Antibody recognition of a BppU N-terminal domain-containing protein

An arginine, set in a strand between a tyrosine and a phenylalanine, marked the site on the target, a BppU N-terminal domain-containing protein. Around it lay further strand residues and loops bearing aromatic, amide and acidic side chains. The binder was an antibody Fv.

Target sequence: MDSLRYVIGERKYVRLFVYSYKNEPFYVRAAEYELLNPAGEIETSGTCDVTAVENGTNILVLVEPKLEGTYTLKIDYDIGEEHLKKSVEIEVVADD

Starting Fv: VH: QVKLVESGGGVVQPGRSLRLSCEASGFTFSDYDMHWVRQAPGKGLEWVAVIYDGGGNTYYADSVKGRFTISRDNSKNTVFMQMDSLRAEDTAVYYCHRDVQQLGDYKDYWGQGTLVTVSS VL: DIQMTQSPSTLSASVGDRVTITCRASQSVLDFLAWYQQKAGKAPKLLIYKADDLESGVPSRFSGSGSETDFTLTISSLQPDDVATYYCQQNLDLPLTFGQGTKVEIK

Backbone model:
Amino acid sequence: MDSLRYVIGERKYVRLFVYSYKNEPFYVRAAEYELLNPAGEIETSGTCDVTAVENGTNILVLVEPKLEGTYTLKIDYDIGEEHLKKSVEIEVVADD
Amino acid sequence: QVKLVESGGGVVQPGRSLRLSCEASGFTFSDYDMHWVRQAPGKGLEWVAVIYDGGGNTYYADSVKGRFTISRDNSKNTVFMQMDSLRAEDTAVYYCHRDVQQLGDYKDYWGQGTLVTVSS
Amino acid sequence: DIQMTQSPSTLSASVGDRVTITCRASQSVLDFLAWYQQKAGKAPKLLIYKADDLESGVPSRFSGSGSETDFTLTISSLQPDDVATYYCQQNLDLPLTFGQGTKVEIK
Repeated sequence: MDSLRYVIGERKYVRLFVYSYKNEPFYVRAAEYELLNPAGEIETSGTCDVTAVENGTNILVLVEPKLEGTYTLKIDYDIGEEHLKKSVEIEVVADD
Repeated sequence: QVKLVESGGGVVQPGRSLRLSCEASGFTFSDYDMHWVRQAPGKGLEWVAVIYDGGGNTYYADSVKGRFTISRDNSKNTVFMQMDSLRAEDTAVYYCHRDVQQLGDYKDYWGQGTLVTVSS
Repeated sequence: DIQMTQSPSTLSASVGDRVTITCRASQSVLDFLAWYQQKAGKAPKLLIYKADDLESGVPSRFSGSGSETDFTLTISSLQPDDVATYYCQQNLDLPLTFGQGTKVEIK
């Protein structure tokens, strides 16, 4: 798994892009996230921002990690009857 | 070492066809969306088309829609562009482009480009 | 479509000058904005992604700033190697769109 890189103090979006096999709009019904710190504790959690675009749907999480180290961002979302999950590693480094 | 190598450019008359190829190496090709970007002589960059990593979804700039077809063969690490009904305004250097992956590494790569000249 | 407007179109400056290029999006692109450098006869090279993140191997004299609709590329001390055309690009929505370019020259 490749990781995203943040510098401590940054506040930036993580984007999970989902698209239809037939290039048609579809509804992401619910999208929730948990941001786990390096100790495995939930630092933040909540509802993702969901935005339809020309060719799919963006599931967006604005992430501002408080600690240096490796975070895990977990995203759970529903499309129709399917319940889907994605995990992303975020490496947070010092501001020098 | 990531490498993208375009081929298939040349000089053609208006209304004719060309097929461009881009061979990729140094990464897991099937994990990435692939783009074509063109640049007319002395002009800026224009995005042309994308094919998603699964190979089923394709999107085109309005200027080429209905005339160009992007495709890929993941077993050969190759993306193609079939260019039909070529016009003088399609004259450009065509670049194969692996855009920055939004979940994964933040690296993008360009080929060296292949020149297509549509002469009247 | 999201239009990207760069300013200026051409910029002439002396070695050592601070150079600033602006890019304005017709609607918010959040932080999904990249800056490219293109030297004559070469493919574009990524300088900045996500508005202000410096690509590996890019000199620290390059920096990016801004969000939403207004973005800036800064070269803190212009060098002869920086003679090039610079493009901003949004990748929030299709079609992907570039600014029209800014040509940077040395006086």

Both structures and outcomes came from computation, and none was measured by experiment. Antibody residues carry H: for the heavy chain or L: for the light chain and are numbered sequentially along each; target residues have no prefix. Each design was built on and compared with the reference, the best design up to that point.

At the start, CDR-H2 faced Phe17, Tyr19 and the loops bearing Asn23 and Asn55, while CDR-H3 reached Leu4 and Val88. The light chain covered Lys12, Tyr13 and the arginine, Arg15.

1. The first design was H:Y59R + L:F32I. H:Tyr59 had lain against Asn23 and Asn55, hydrogen-bonding to the former, and L:Phe32 in CDR-L1 had covered Tyr13, Arg15 and Leu60. Predicted affinity was far lower. No reliable complex was obtained, so the new contacts were unknown. Losing two broad aromatic surfaces was a plausible cause, though their shares could not be separated.

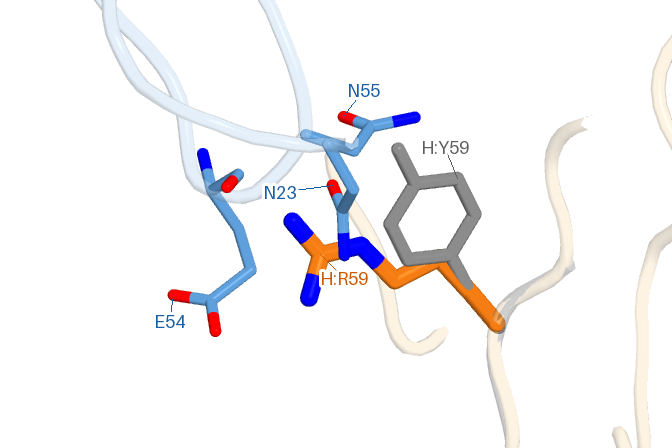
H:Y59R laid onto the earlier pose, with the old side chain gray, the new one orange, and target residues Asn23, Glu54 and Asn55 blue. The close-ups each come from a single predicted structure, whose polar contacts are dashed; a bond that most other predictions lack is treated as absent in the text.

2. H:Y52L + H:L103M altered two heavy-chain loops. H:Tyr52 in CDR-H2 had rested on Phe17 and Tyr19 and hydrogen-bonded to Asn55; H:Leu103 in CDR-H3 had met Leu16, Lys86 and Val88. The calculation strongly disfavored the pair and could not place the antibody with confidence. Leucine's lack of a ring and hydroxyl may have mattered, as may methionine's greater flexibility.

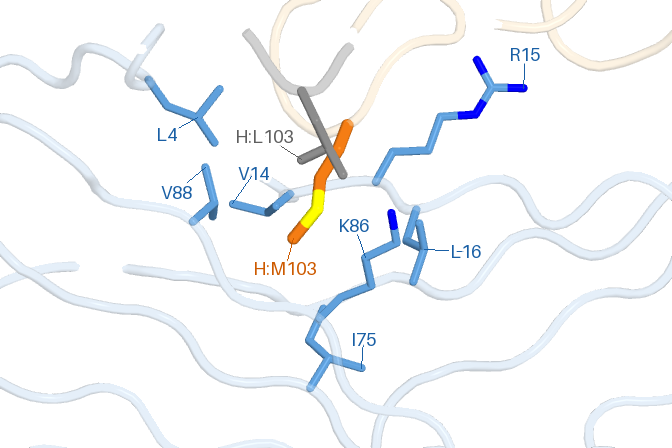
H:L103M among target residues including Leu4, Leu16, Lys86 and Val88.

3. In H:T58N + L:L94D, the CDR-H2 threonine had made no lasting target contact, and the CDR-L3 leucine had leaned on Asn55. This design came out far ahead in the prediction and became the reference. H:Asn58 only grazed Asn55, and L:Asp94 held no steady contact, but their neighbors changed partners. H:Tyr59 moved its hydrogen bond from Asn23 to Glu54 and packed there, while H:Asn57 bonded to Asn23. Backbone-mediated bonds from L:Asn91 to Arg15 and from L:Asp93 to Glu54 were lost. The benefit may have come from this rearrangement or from removing a hydrophobic group beside a polar loop; neither mutation was tested alone.

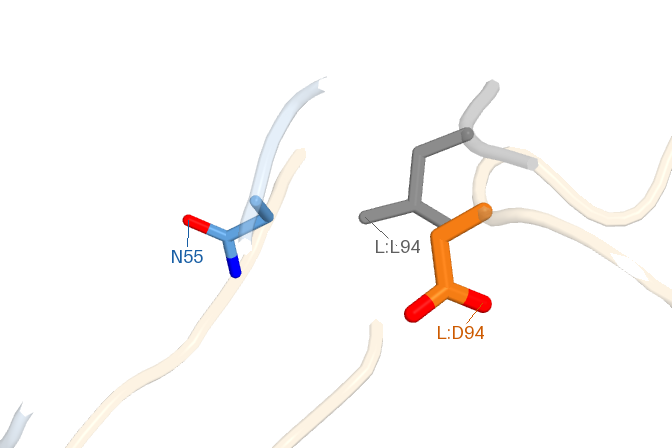
L:L94D beside target Asn55.

4. H:Y52R + H:Y59D put charges in place of two tyrosines, the first of which had touched Phe17, Tyr19 and Asn55, the second Glu54 and Asn55. The design scored far below the new reference, with no dependable binding geometry. Lost ring packing probably contributed, and aspartate may also have been repelled by Glu54.

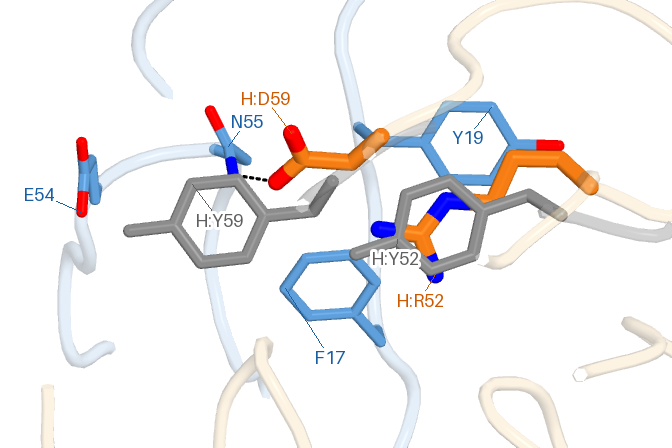
H:Y52R + H:Y59D with target Phe17, Tyr19, Glu54 and Asn55.

5. L:D53Y replaced a CDR-L2 aspartate that had formed a salt bridge with Lys12 while sitting near the like charge of Glu10. Predicted affinity was lower. The tyrosine packed against both residues and hydrogen-bonded to Glu10. Evidently the ion pair was worth more than these contacts and the relief of repulsion together.

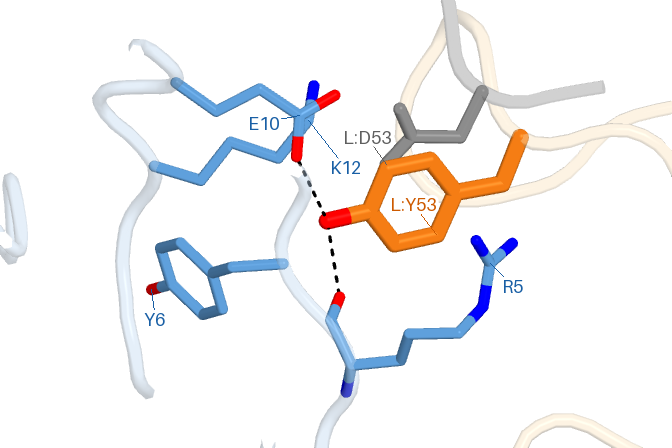
L:D53Y with target Arg5, Tyr6, Glu10 and Lys12.

6. H:G54M + L:L30I changed a CDR-H2 glycine that had brushed Tyr19 and a CDR-L1 leucine that had contacted Tyr13 and Leu60. The pair was predicted to destabilize the complex greatly. Isoleucine kept the leucine's partners and methionine reached Tyr21, but H:Tyr59 left Glu54 for Asn23, and L:Asp31 lost its packing against Lys12. A bulky replacement for glycine may have shifted the loop, although a cost from isoleucine could not be excluded.

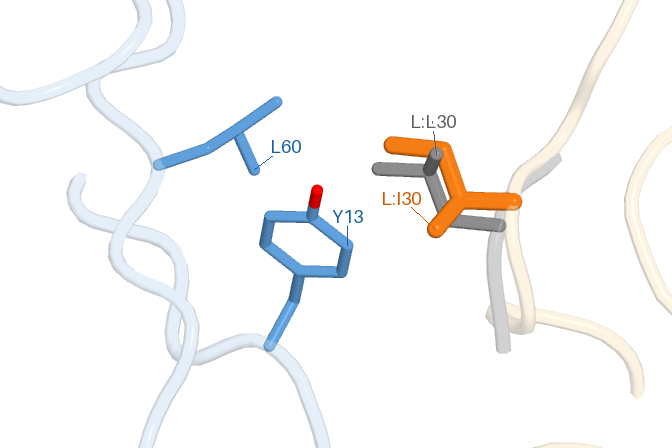
L:L30I beside target Tyr13 and Leu60.

7. H:Y106F removed the hydroxyl from a CDR-H3 tyrosine that had lain against Leu4. Predicted affinity was essentially unchanged, and the reference was retained. Phenylalanine made the same contact, suggesting that the ring sufficed against this nonpolar side chain.

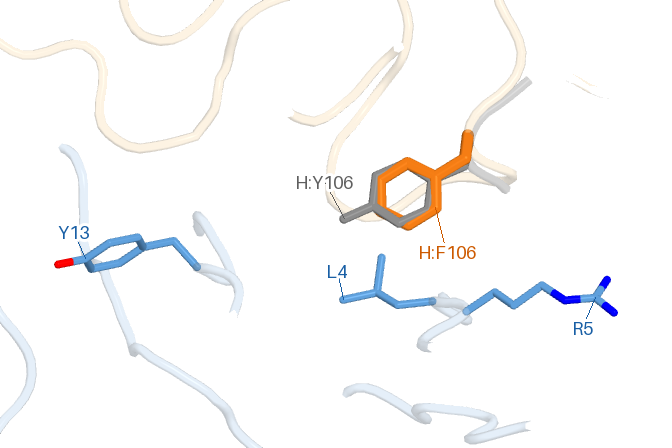
H:Y106F with target Leu4, Arg5 and Tyr13.

8. H:Q102E + L:Y49F involved a CDR-H3 glutamine that had rested on Arg15 and a framework tyrosine in marginal contact with Arg5. The design came out far behind in the prediction. Glutamate formed a salt bridge with Arg15, and phenylalanine had no persistent partner. Some contacts appeared elsewhere, but H:Asn57 lost its bond to Asn23 and H:Tyr59 lost its hold on Glu54. The new ion pair may not have repaid those losses and the cost of stripping water from a charge; the part played by L:Y49F remained unresolved.

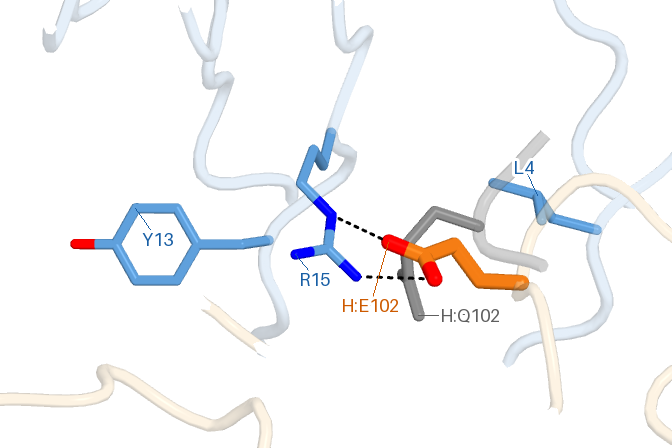
H:Q102E with target Leu4, Tyr13 and Arg15.

9. H:Y59Q + L:D52E replaced the tyrosine on Glu54 and Asn55 and lengthened a second aspartate that had paired with Lys12 near Glu10. Predicted affinity was much lower, and the antibody's position became uncertain. Glutamine could still hydrogen-bond and glutamate kept the charge, so ring shape or side-chain reach probably mattered.

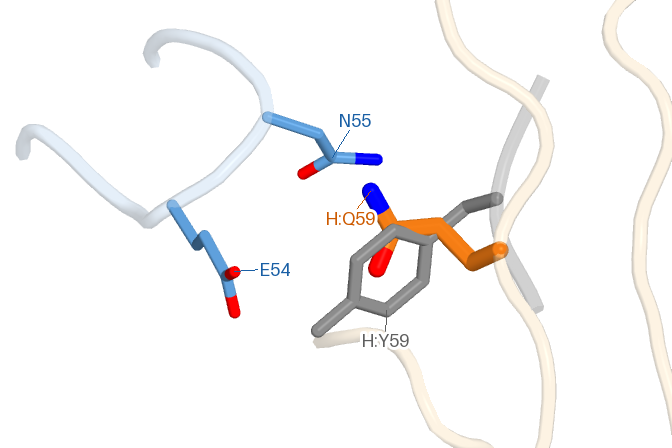
H:Y59Q beside target Glu54 and Asn55.

10. H:Y52F + L:K50D removed the hydroxyl from the tyrosine contacting Phe17, Tyr19 and Asn55, and reversed a charge in CDR-L2. L:Lys50 had packed against Lys12 and made backbone-mediated hydrogen bonds with Lys12 and Tyr13. The combination was heavily disfavored by the calculation, which gave no trustworthy complex. The missing hydroxyl could have been responsible, as could a third aspartate in a loop already close to Glu10.

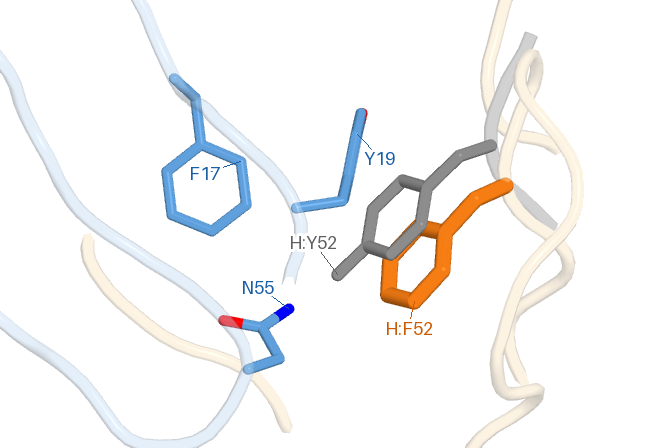
H:Y52F with target Phe17, Tyr19 and Asn55.

11. Two light-chain carboxylates were removed in L:D52L + L:D93G. The first had paired with Lys12; the second, in CDR-L3, had touched Val53 and hydrogen-bonded to the target's Asn58. The design scored far below the reference. Its contacts could not be assigned, but loss of the salt bridge or loosening of CDR-L3 offered reasonable explanations.

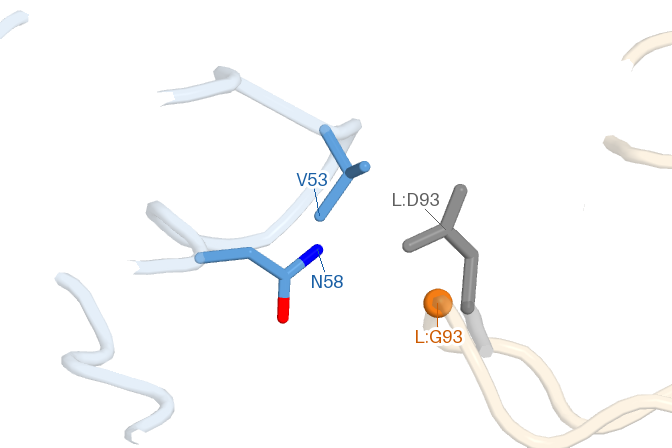
L:D93G beside target Val53 and Asn58.

12. H:Y52K + H:G104P exchanged the tyrosine spanning Phe17, Tyr19 and Asn55, together with a CDR-H3 glycine that had lightly touched Ser3 and Leu4. A large destabilization was predicted, and no convincing arrangement emerged. Lysine was probably a poor substitute against aromatic rings, and proline may have restricted the loop unfavorably.

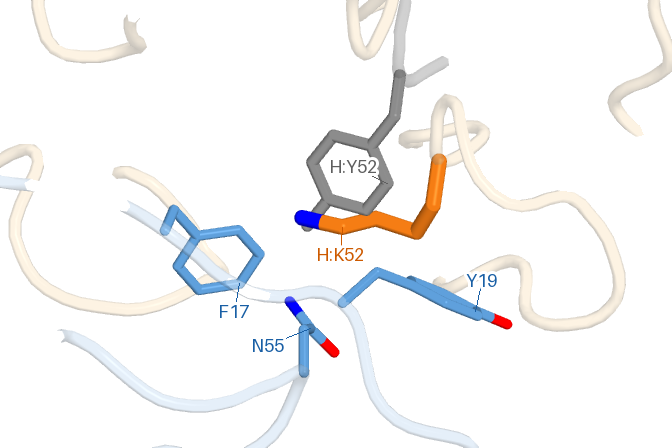
H:Y52K with target Phe17, Tyr19 and Asn55.

13. H:Y52F was next made alone, keeping the ring that had met Phe17 and Tyr19 but not the hydroxyl that had bonded to Asn55. Predicted affinity was far lower. Even this small change left the binding mode undefined, which implied that the hydroxyl helped to locate CDR-H2 on the target.

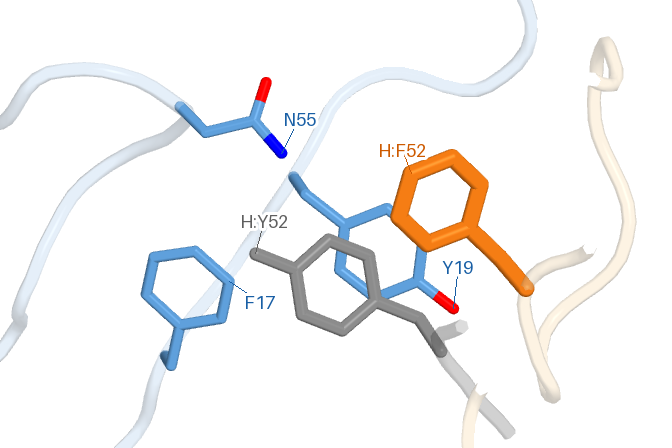
H:Y52F laid onto the earlier pose, with target Phe17, Tyr19 and Asn55.

14. H:Y52Q + L:D52G put an amide in place of the tyrosine at Phe17, Tyr19 and Asn55, and deleted an acidic side chain paired with Lys12. This design fell far behind in the prediction and had no well-defined placement. A polar group without a ring may have been insufficient, although the missing carboxylate confounded that reading.

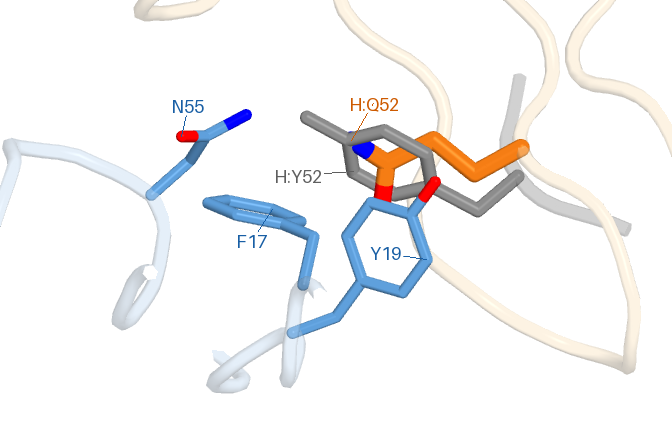
H:Y52Q with target Phe17, Tyr19 and Asn55.

15. In H:Y52S + L:D93L, the same tyrosine became a short alcohol, and the aspartate that had contacted Val53 and Asn58 became hydrophobic. The calculation disfavored the design by a wide margin and yielded no reliable contacts. Serine's hydroxyl probably could not reach as far as tyrosine's, and a leucine side chain could not hydrogen-bond to Asn58.

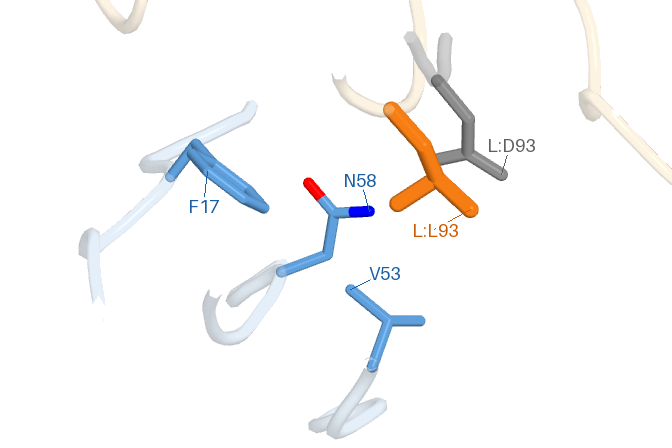
L:D93L with target Phe17, Val53 and Asn58.

16. L:N91G removed a CDR-L3 side chain that had hydrogen-bonded to Arg15 at the start but only skimmed it in the reference. Predicted affinity was higher, and this design became the reference. Glycine likewise made little contact. Nearby, the L:Leu92 backbone bonded to the target's Asn58, and L:Asp93 switched its bond from that residue to the Glu54 backbone. The backbone of H:Asn58 also gained a bond to Asn55. Extra room or backbone freedom probably let the loops settle more favorably.

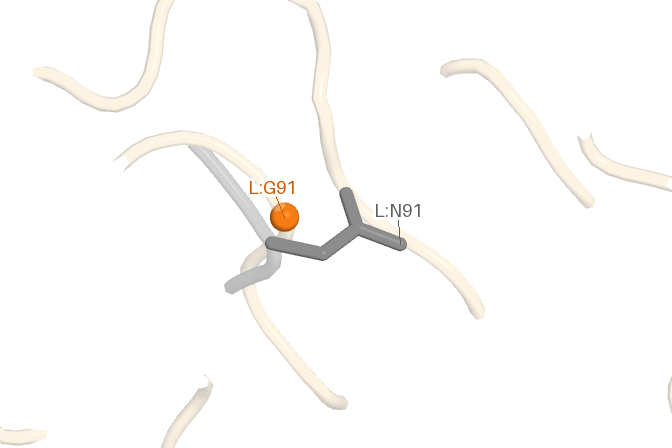
L:N91G, with no target residue near enough to be drawn.

17. H:Y52F was repeated on the new reference, where the tyrosine had still met Phe17 and Tyr19 and bonded to Asn55. The design scored far below that reference. This time the contacts could be read: phenylalanine kept only Tyr19. Hydrogen bonds from H:Asp53 to Tyr19, H:Asn58 to Asn55 and L:Asp93 to Glu54 also disappeared, although H:Asn57 gained contact with Tyr21. The hydroxyl thus appeared to support a network extending beyond its own bond.

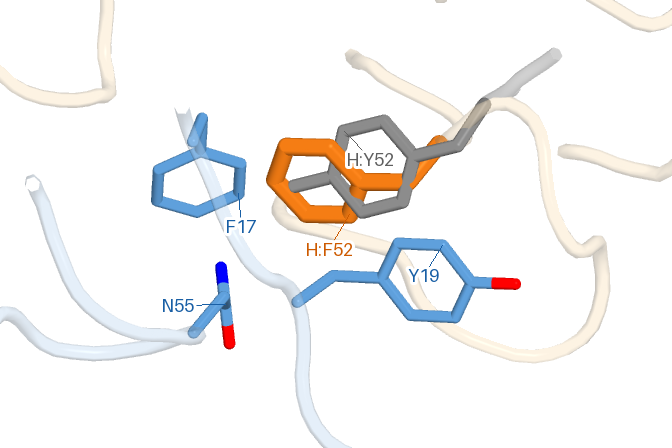
H:Y52F shown with target Phe17, Tyr19 and Asn55.

18. H:N57S shortened a CDR-H2 residue that had lain against Tyr19 and bonded to the Ser20 backbone. The design came out about level in the prediction and was not carried forward. Serine kept the Tyr19 contact and bonded to Asn23 instead. L:Asp93 and L:Asp94 gained bonds to Asn58 and Asn55 respectively, while two backbone bonds to those residues and a contact with Val53 were lost. The exchanges seemed to cancel.

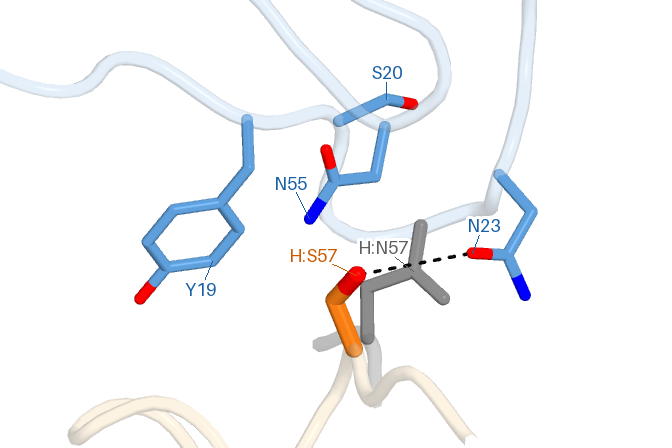
H:N57S with target Tyr19, Ser20, Asn23 and Asn55.

The best overall was design 16, carrying H:T58N + L:N91G + L:L94D. Its predicted affinity was far higher than that of the starting Fv, and its interface was modelled with confidence.

Final Fv: VH: QVKLVESGGGVVQPGRSLRLSCEASGFTFSDYDMHWVRQAPGKGLEWVAVIYDGGGNNYYADSVKGRFTISRDNSKNTVFMQMDSLRAEDTAVYYCHRDVQQLGDYKDYWGQGTLVTVSS VL: DIQMTQSPSTLSASVGDRVTITCRASQSVLDFLAWYQQKAGKAPKLLIYKADDLESGVPSRFSGSGSETDFTLTISSLQPDDVATYYCQQGLDDPLTFGQGTKVEIK

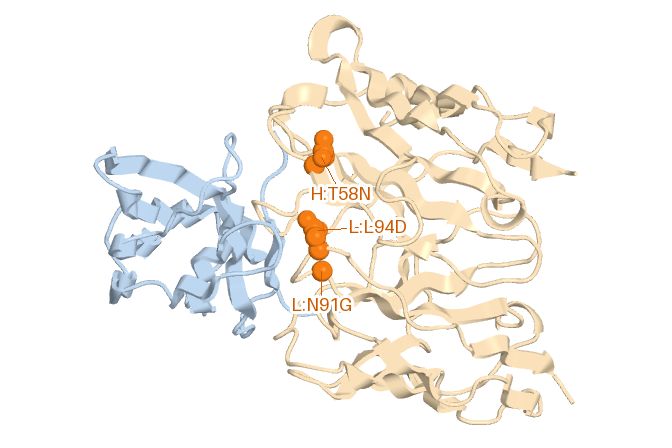
The whole final complex, with the target pale blue, the antibody pale orange and side chains that differ from the start as orange spheres.

For this target, the predictions most clearly favored tyrosine at H:52, with its ring on Phe17 and Tyr19 and its hydroxyl at Asn55. They also favored aspartate over tyrosine at L:53, opposite Lys12. Evidence from paired mutations only supported keeping H:Tyr59 on Glu54 and Asn55, L:Phe32 over Tyr13, Arg15 and Leu60, L:Lys50 and L:Asp52 at Lys12, L:Asp93 near Val53, and the hydrophobic H:Leu103, finally against Leu4 and Val88. Either tyrosine or phenylalanine served at H:106, and either asparagine or serine at H:57.

The favored mutations themselves made little target contact: glycine at L:91, and asparagine at H:58 together with aspartate at L:94, all apparently acting through their neighbors. The calculation disfavored designs that removed the CDR-H2 tyrosines, gave up a salt bridge to Lys12 or, each alongside a second mutation, added bulk at H:54 or a negative charge at H:102. A new contact was no assurance of higher predicted affinity when established ones were lost with it.